# Residue replacements in a nanobody against a bacterial rhodanese-related sulfurtransferase

The target was a bacterial rhodanese-related sulfurtransferase.

Target sequence: MTMDVLAELQAWMASHCDGEWEHQYGVTIDTLDNPGWSVKIDLKDTKLLGVAFEEKTVDRSEKDWLACRVREATFEGYGGVFNLREILEVFLGWANASGAVPRPT

Starting nanobody (numbered sequentially, not by an antibody scheme): EVQLVESGGGLVQPGRSLTLSCAASGFTFSDYAMGWYRQAPGKQRELVAAISSSGTKYADSVKGRFTISRDNAKNSIYLQMNSLRPEDTALYYCARHVGLVLRGPVDYWGQGTQVTVSS

Structure prediction before any mutation:
Amino acid sequence: MTMDVLAELQAWMASHCDGEWEHQYGVTIDTLDNPGWSVKIDLKDTKLLGVAFEEKTVDRSEKDWLACRVREATFEGYGGVFNLREILEVFLGWANASGAVPRPT
Amino acid sequence: EVQLVESGGGLVQPGRSLTLSCAASGFTFSDYAMGWYRQAPGKQRELVAAISSSGTKYADSVKGRFTISRDNAKNSIYLQMNSLRPEDTALYYCARHVGLVLRGPVDYWGQGTQVTVSS
Repeated sequence: MTMDVLAELQAWMASHCDGEWEHQYGVTIDTLDNPGWSVKIDLKDTKLLGVAFEEKTVDRSEKDWLACRVREATFEGYGGVFNLREILEVFLGWANASGAVPRPT
Repeated sequence: EVQLVESGGGLVQPGRSLTLSCAASGFTFSDYAMGWYRQAPGKQRELVAAISSSGTKYADSVKGRFTISRDNAKNSIYLQMNSLRPEDTALYYCARHVGLVLRGPVDYWGQGTQVTVSS
């Protein structure tokens, strides 16, 4: 069973769009020269600011690895070329456990 | 503040050996993977070797000749460079990786130490 990470990320982003936040902050997904993926999500003025995050590292193989941390009010996720979904699942799992992702009514 | 201080560079003849050292401070040393990188003139910086609690990784061009090692008691990593060639000439950097991941990106760089291999 696979989490719908795109829908959940969109919902999280939309919940913070208040006419001000989205003009200064956001979500950045970029590539790494390792190769791999970089995901940076601003936490300032969100419900995740100051929420504890247990750093996560996974090193299964050369192309299957990730490292996630919160630093300077930013969620940082890094991983191999096939680890983008897993990085997003780490973020969204943390956000959901902290009650910061809006739930459908 | 994170500090990484390299030493041991110099001018050596081809076929000789050299040991680089990097002293780290300002963080819990055992919580991070570390690496040696190099940049030759006109080239991009490249990984030479990395070390973590899960193992080591080497660039193909240095396998069998270079050895990375780590001494947690001295907060240091080392690069033993044997059978040096002119193409090993470069500025060598100590680096801290994000977390314990051998393959992770670098978040802190040292200032570098020059290695020159020439007759």

All structures and binding effects described here were predicted by computation, not measured.

## Design 1: Val98Trp and Val101Phe

Replacing Val98 with Trp and Val101 with Phe, both in CDR3, reduced predicted binding relative to the starting nanobody, which served as the reference until bettered. Val98 had rested against target Arg69 and Tyr78, and Val101 against target Thr57 and Trp65. The variant could not be placed reliably, perhaps because aromatic rings were too bulky to lie against these strands.

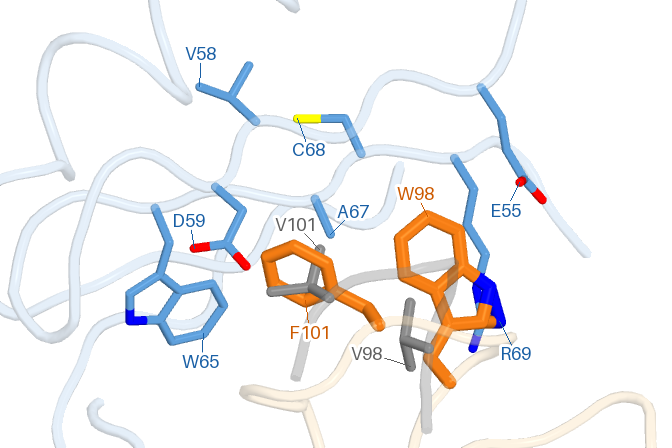
Val98Trp and Val101Phe near target Trp65, Ala67 and Arg69, with old side chains in gray, new ones in orange and target residues in blue. Only one of the repeated predictions is pictured each time, with dashes for its possible hydrogen bonds; the text goes by what most predictions agree on, which may be fewer bonds.

## Design 2: Val101Glu and Arg103Ile

Val101Glu with Arg103Ile was computed to be unfavorable. In the reference, CDR3 Arg103 formed a salt bridge with target Asp59 and a backbone hydrogen bond to Asn34, and lay along Ser61, Glu62 and Trp65. No dependable pose emerged, but removing a positive charge and adding a negative one plausibly suited this acidic patch poorly.

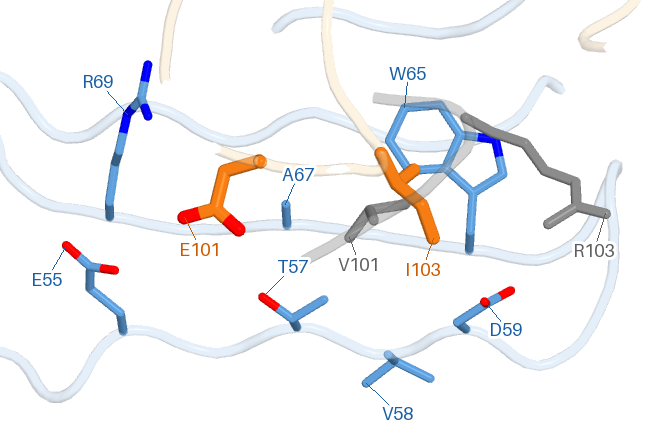
Val101Glu and Arg103Ile beside target Thr57, Asp59 and Trp65.

## Design 3: Arg103Lys and Tyr108Gln

The design carrying Arg103Lys and Tyr108Gln was predicted to bind worse, and its position on the target was uncertain. Lysine kept the charge but lacked arginine's flat guanidinium group, which may have fitted better by target Asp59 and Trp65. Tyr108 in CDR3 had no persistent target contact, although an indirect effect on the loop remained possible.

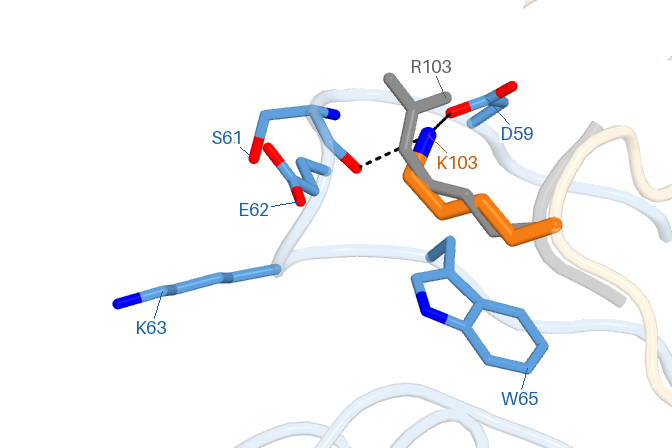
Arg103Lys among target Asp59, Glu62 and Trp65.

## Design 4: Gly99Lys and Gly104Met

Gly99Lys and Gly104Met made the nanobody a poorer predicted binder. These CDR3 glycines had only grazed the target, Gly99 at Thr57 and Gly104 at Asn34 and Trp65. Long side chains might have crowded the interface or restricted the loop's backbone, but no reliable complex was available to show this.

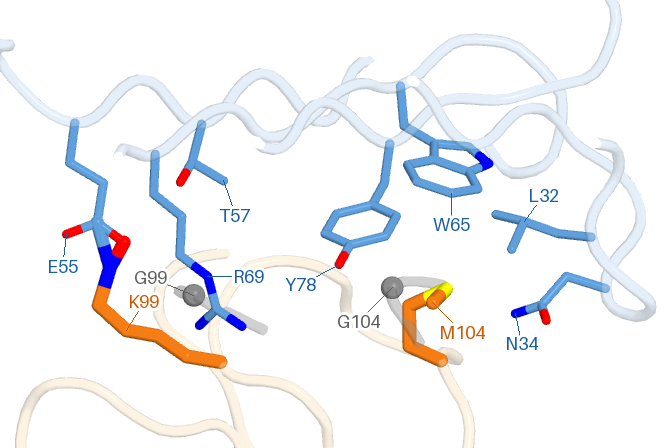
Gly99Lys and Gly104Met with target Asn34, Thr57 and Trp65.

## Design 5: Val98Pro and Arg103Ile

With Val98Pro and Arg103Ile, the design scored below the reference and had no well-defined pose. Proline removes a backbone NH and could have distorted the segment facing target Arg69 and Tyr78. Isoleucine could not reproduce the salt bridge to target Asp59, so either replacement may have contributed.

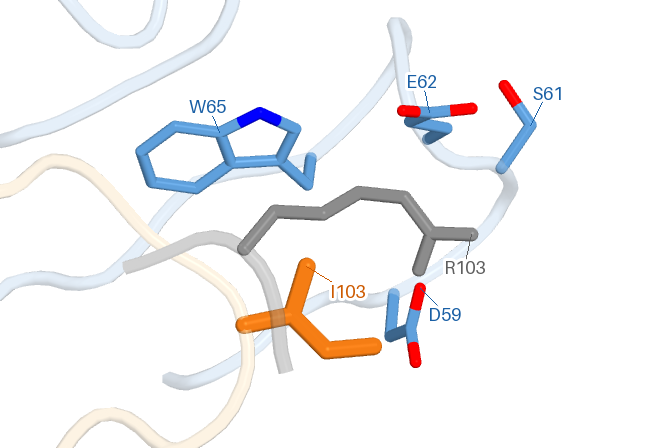
Arg103Ile next to target Asp59, Ser61, Glu62 and Trp65.

## Design 6: Val98Ile and Arg103Gly

Predicted binding was reduced by Val98Ile together with Arg103Gly. The first added a carbon beside target Arg69 and Tyr78, and the second removed the side chain that had covered target Ser61, Glu62 and Trp65. The modelled complex was too uncertain to show which mattered more.

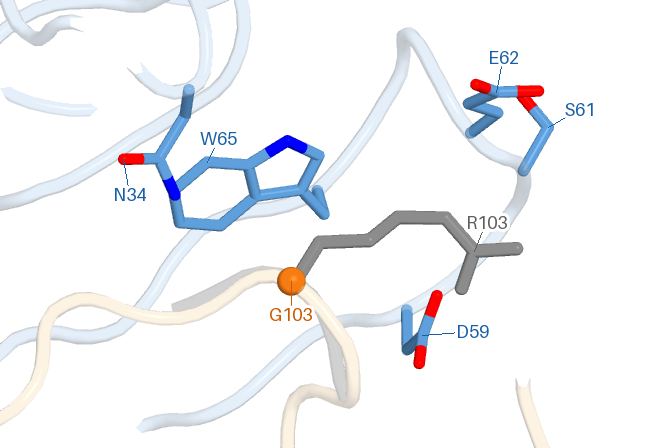
Arg103Gly, laid onto the reference pose, near target Asn34, Asp59 and Trp65.

## Design 7: Val101Arg and Arg103Ile

Combining Val101Arg with Arg103Ile gave a poorer predicted binder. The pair effectively moved an arginine from its contact with target Asp59 to the site where a small valine had met target Thr57 and Trp65. No trustworthy pose resulted, but since net charge was conserved, side-chain placement probably mattered.

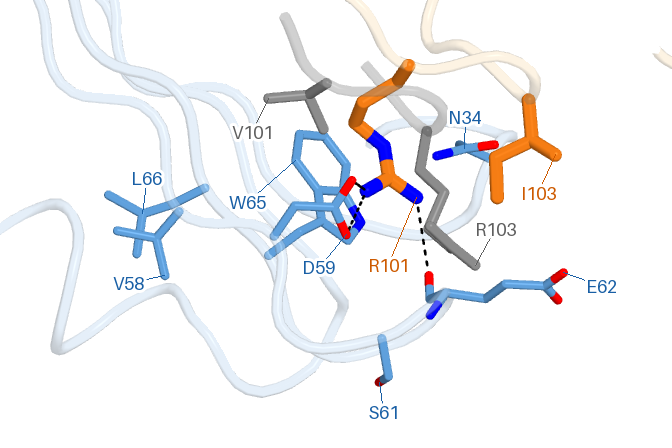
Val101Arg and Arg103Ile alongside target Asp59, Glu62 and Trp65.

## Design 8: Arg103Gly and Tyr108Glu

Arg103Gly with Tyr108Glu left predicted binding essentially unchanged, and the starting nanobody remained the reference. Gly103 retained only the backbone hydrogen bond to target Asn34, while Glu108 gained a salt bridge with target Arg71. Binder Ser54 formed a hydrogen bond to target Asp59, Val101 exchanged target Thr57 for Asp59, and Pro105 exchanged target Trp65 for Leu32. The new contacts may have offset the loss of the arginine.

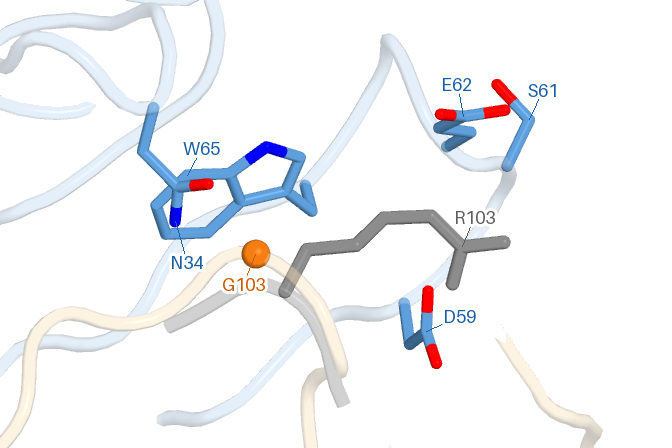
Arg103Gly with target Asn34, Asp59, Glu62 and Trp65.

## Design 9: Gly99Ala and Arg103Tyr

Gly99Ala and Arg103Tyr improved predicted binding, and both were carried into the new reference. Tyr103 gave up the salt bridge with target Asp59 but kept the backbone hydrogen bond to Asn34 and the contacts with Ser61, Glu62 and Trp65. This suggested that a flat, neutral side chain could serve here.

Ala99 lightly contacted target Ala67 as well as Thr57. Binder Val98 gained a backbone hydrogen bond to target Arg69, and binder Arg96 was no longer near the like charge of target Arg71. The gain could not be assigned to either replacement alone.

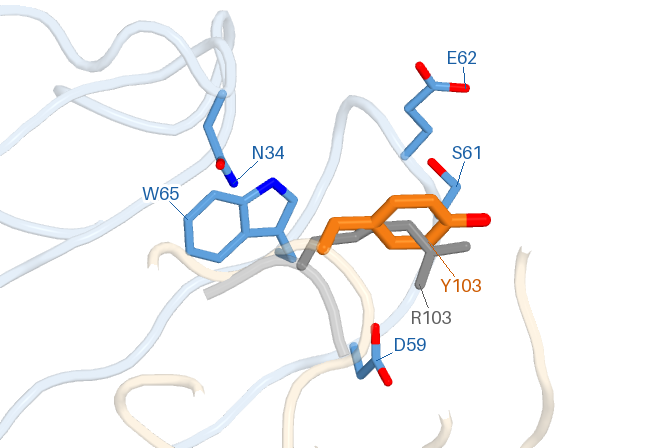
Arg103Tyr beside target Asn34, Ser61, Glu62 and Trp65.

## Design 10: Val101Asn and Tyr103Val

Val101Asn with Tyr103Val scored far below the new reference and yielded no reliable pose. Asparagine put a polar amide where valine had met target Thr57 and Trp65. Valine at 103 was probably too short to cover target Ser61, Glu62 and Trp65 as the ring had.

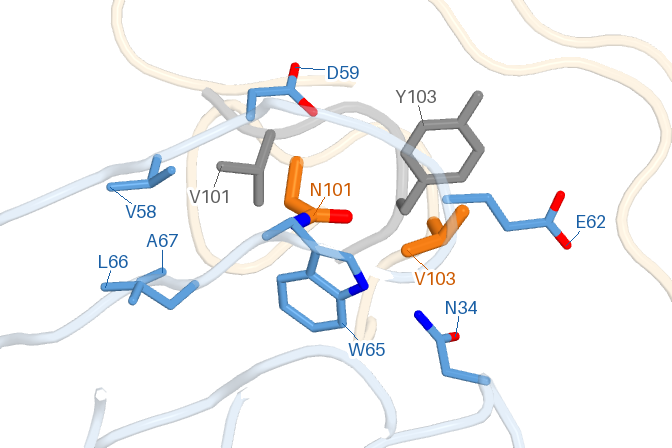
Val101Asn and Tyr103Val, laid onto the reference pose, near target Asp59, Glu62 and Trp65.

## Design 11: Lys57Arg and Leu100Lys

Predicted binding was about the same after Lys57Arg and Leu100Lys, and the pair was not retained. Lys57 in CDR2, initially paired with target Glu62, had no stable contact in this reference, and Arg57 only brushed target Asn34. In CDR3, Leu100 had skimmed target Asp59, and Lys100 skimmed both Asp59 and Thr57 without forming a salt bridge. Binder Val101 gained contact with target Ala67, to no evident benefit.

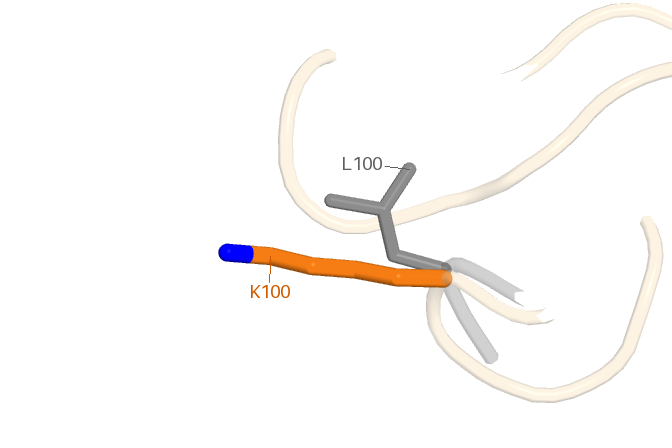
Leu100Lys, with no target residue close enough to be drawn.

## Design 12: Arg96Gly and Val101Ile

Arg96Gly plus Val101Ile was computed to be strongly unfavorable. Arg96, at the base of CDR3, lay near target Arg69, so its removal might have relieved repulsion, yet the variant could not be positioned with confidence. Glycine may have loosened the loop, or isoleucine may have fitted poorly against target Thr57 and Trp65.

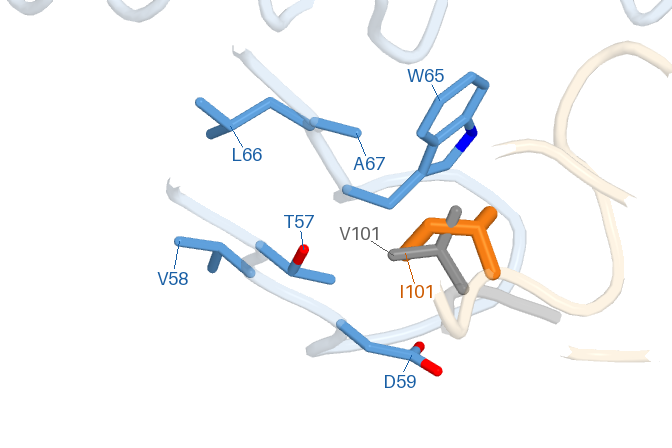
Val101Ile by target Thr57, Trp65 and Ala67.

## Design 13: Val98Ile and Val101Ile

The nanobody with Val98Ile and Val101Ile was predicted to bind worse. Ile98 still contacted target Arg69 and Tyr78 but lost the backbone hydrogen bond to Arg69. Ile101 stayed against target Thr57 and Trp65, while binder Tyr103 parted from Trp65. The extra bulk apparently shifted the loop. Because Ile101 allowed a defined pose here, Arg96Gly probably contributed to the larger loss in design 12.

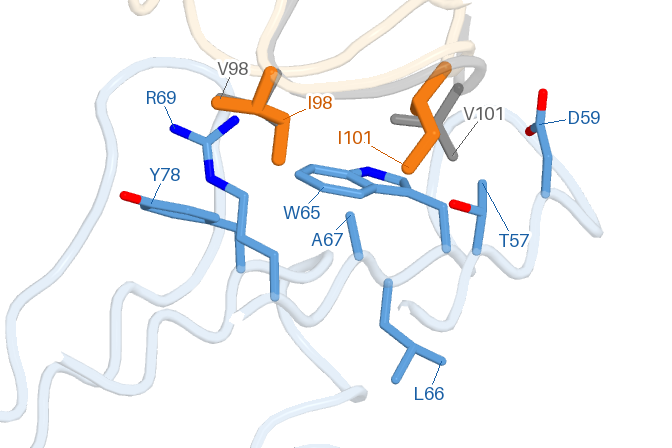
Val98Ile and Val101Ile with target Thr57, Trp65, Arg69 and Tyr78.

## Design 14: Val98Lys and Pro105Ile

Val98Lys and Pro105Ile greatly reduced predicted binding, leaving the pose unresolved. Lysine introduced a positive charge where valine had adjoined target Arg69, a likely source of repulsion. Pro105 in CDR3 had nestled against target Leu32, Trp65 and Tyr78, and losing its ring may have cost both fit and rigidity.

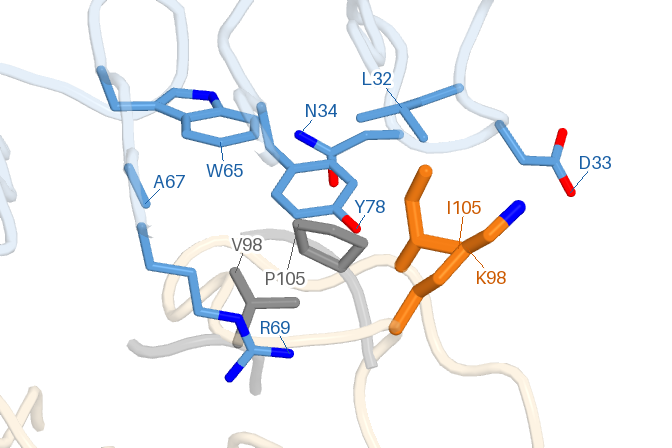
Val98Lys and Pro105Ile near target Leu32, Trp65, Arg69 and Tyr78.

## Design 15: Tyr103Val and Pro105Phe

Tyr103Val with Pro105Phe produced a much poorer predicted binder. Both original residues had bordered target Trp65, and the replacements shrank one while enlarging the other. No credible pose was obtained, but a ring at 105 apparently did not substitute for one at 103.

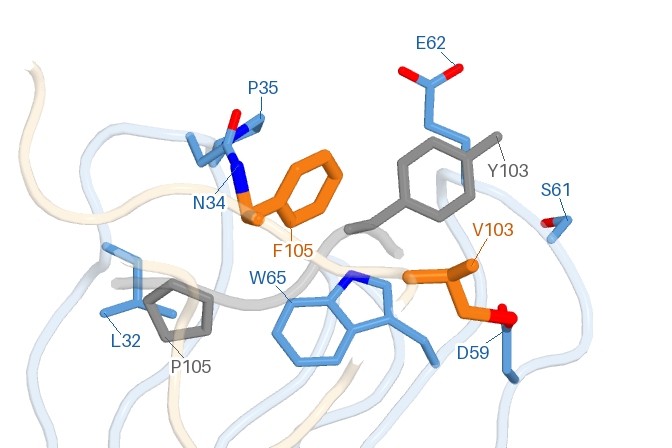
Tyr103Val and Pro105Phe among target Leu32, Asn34, Glu62 and Trp65.

## Design 16: Leu100Arg and Val101Thr

Leu100Arg with Val101Thr scored above the reference and replaced it. Whereas Leu100 had hardly reached target Asp59, Arg100 lay against target Glu55 and formed a salt bridge with it, despite the nearby like charge of target Arg71. Thr101, similar in shape to valine but bearing a hydroxyl, hydrogen-bonded to target Asp59, kept contact with Trp65 and exchanged Thr57 for Ala67.

Binder Tyr32 and Ala99 settled against target Arg69, binder Arg96 was no longer close to it, and Tyr103 gained contact with target Asp59. Backbone hydrogen bonds from Val98 to target Arg69 and from Gly104 to target Asn34 were lost. Engaging the acidic residues probably outweighed these losses, although neither replacement was tested alone.

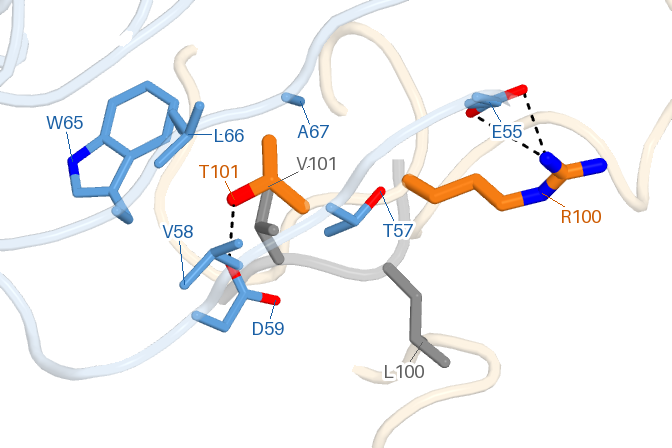
Leu100Arg and Val101Thr beside target Glu55, Asp59, Trp65 and Ala67.

## Design 17: Ala99Pro and Tyr103Trp

With Ala99Pro and Tyr103Trp, the nanobody was predicted to bind far worse. Both positions kept their contacts, Pro99 added a backbone hydrogen bond to target Thr57, and Trp103 added a hydrogen bond to target Asp59. Binder Pro105 also gained contact with target Tyr78.

However, the salt bridges from binder Lys57 to target Glu62 and from binder Arg100 to target Glu55 disappeared. Binder Tyr32 left target Arg69, and binder Arg96 approached target Arg69 and Arg71. A stiffer backbone or a larger ring may have repositioned the nanobody at the expense of charge pairing.

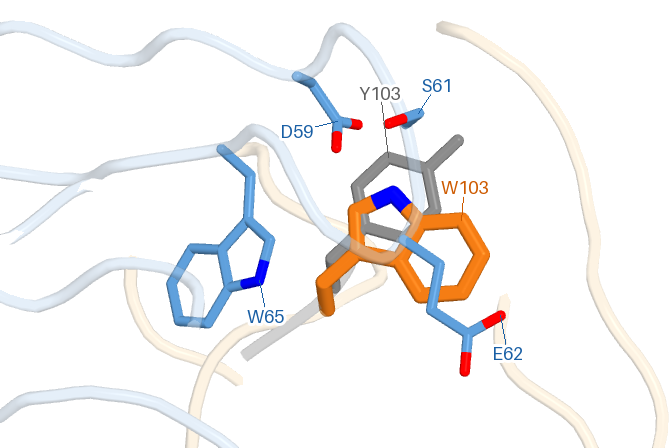
Tyr103Trp next to target Asp59, Ser61, Glu62 and Trp65.

## Design 18: Leu102Val and Tyr103Phe

Leu102Val and Tyr103Phe were computed to be roughly neutral and were not carried forward. In CDR3, Val102 preserved leucine's backbone hydrogen bond to target Asp59. Phe103 reproduced tyrosine's contacts with target Asn34, Asp59, Ser61, Glu62 and Trp65, suggesting that the hydroxyl contributed little.

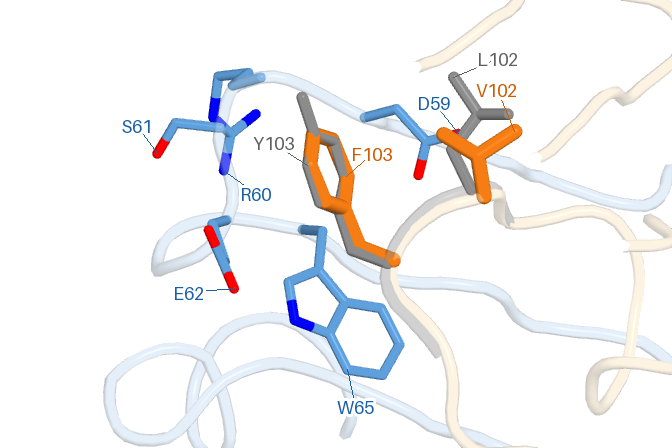
Leu102Val and Tyr103Phe with target Asp59, Ser61, Glu62 and Trp65.

## Design 19: Lys57Arg and Leu102Ile

Lys57Arg together with Leu102Ile gave a better predicted binder, and both were kept. Arg57 maintained lysine's salt bridge with target Glu62, where its guanidinium group may have paired more effectively. Ile102 retained the backbone hydrogen bond to target Asp59 and now also sat closely against that residue. The two contributions were not separated, and Lys57Arg had been part of a neutral pair in design 11, where the salt bridge was absent.

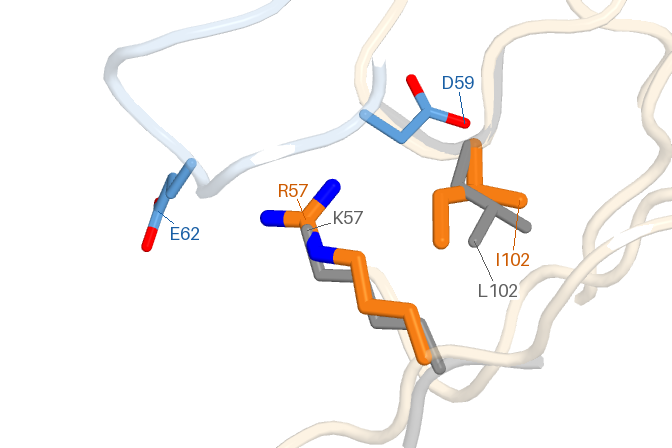
Lys57Arg and Leu102Ile near target Asp59 and Glu62.

## The combined replacements

Design 19 was the best overall, carrying Lys57Arg, Gly99Ala, Leu100Arg, Val101Thr, Leu102Ile and Arg103Tyr. It was predicted to bind far better than the starting nanobody, and its interface was modelled with moderate confidence.

Final sequence: EVQLVESGGGLVQPGRSLTLSCAASGFTFSDYAMGWYRQAPGKQRELVAAISSSGTRYADSVKGRFTISRDNAKNSIYLQMNSLRPEDTALYYCARHVARTIYGPVDYWGQGTQVTVSS

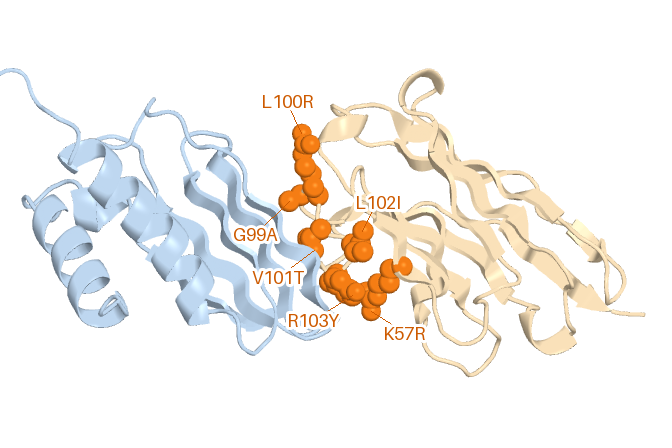
The whole final complex, with the target in pale blue, the nanobody in pale orange and side chains that differ from the start as orange spheres.

## What the predictions favored against this target

The predictions favored a CDR3 whose residues 98 to 105 lay across the target strands around Trp65. Because replacements came in pairs, preferences at single positions remained inferences.

Compact binder residues suited the strand surface: Val98 against target Tyr78, Ala99 against Arg69, and Thr101 against Trp65 and Ala67, with a hydrogen bond to Asp59. Binder Ile102 also engaged target Asp59, and Pro105 met target Leu32 and Asn34. Position 103 favored a single aromatic ring, Tyr or Phe, over target Ser61, Glu62 and Trp65. Complementary charges surrounded this core, with binder Arg100 paired to target Glu55, binder Arg57 to Glu62, and CDR1 Asp31 to Arg71. Binder Tyr32 rested on target Arg69.

The predictions disfavored pairs that enlarged positions 98 or 101, put valine or isoleucine at 103, replaced Arg96, Gly104 or Pro105, or introduced proline at 98 or 99, the latter together with Trp103. Added hydrogen bonds were not favored when the surrounding salt bridges were lost with them.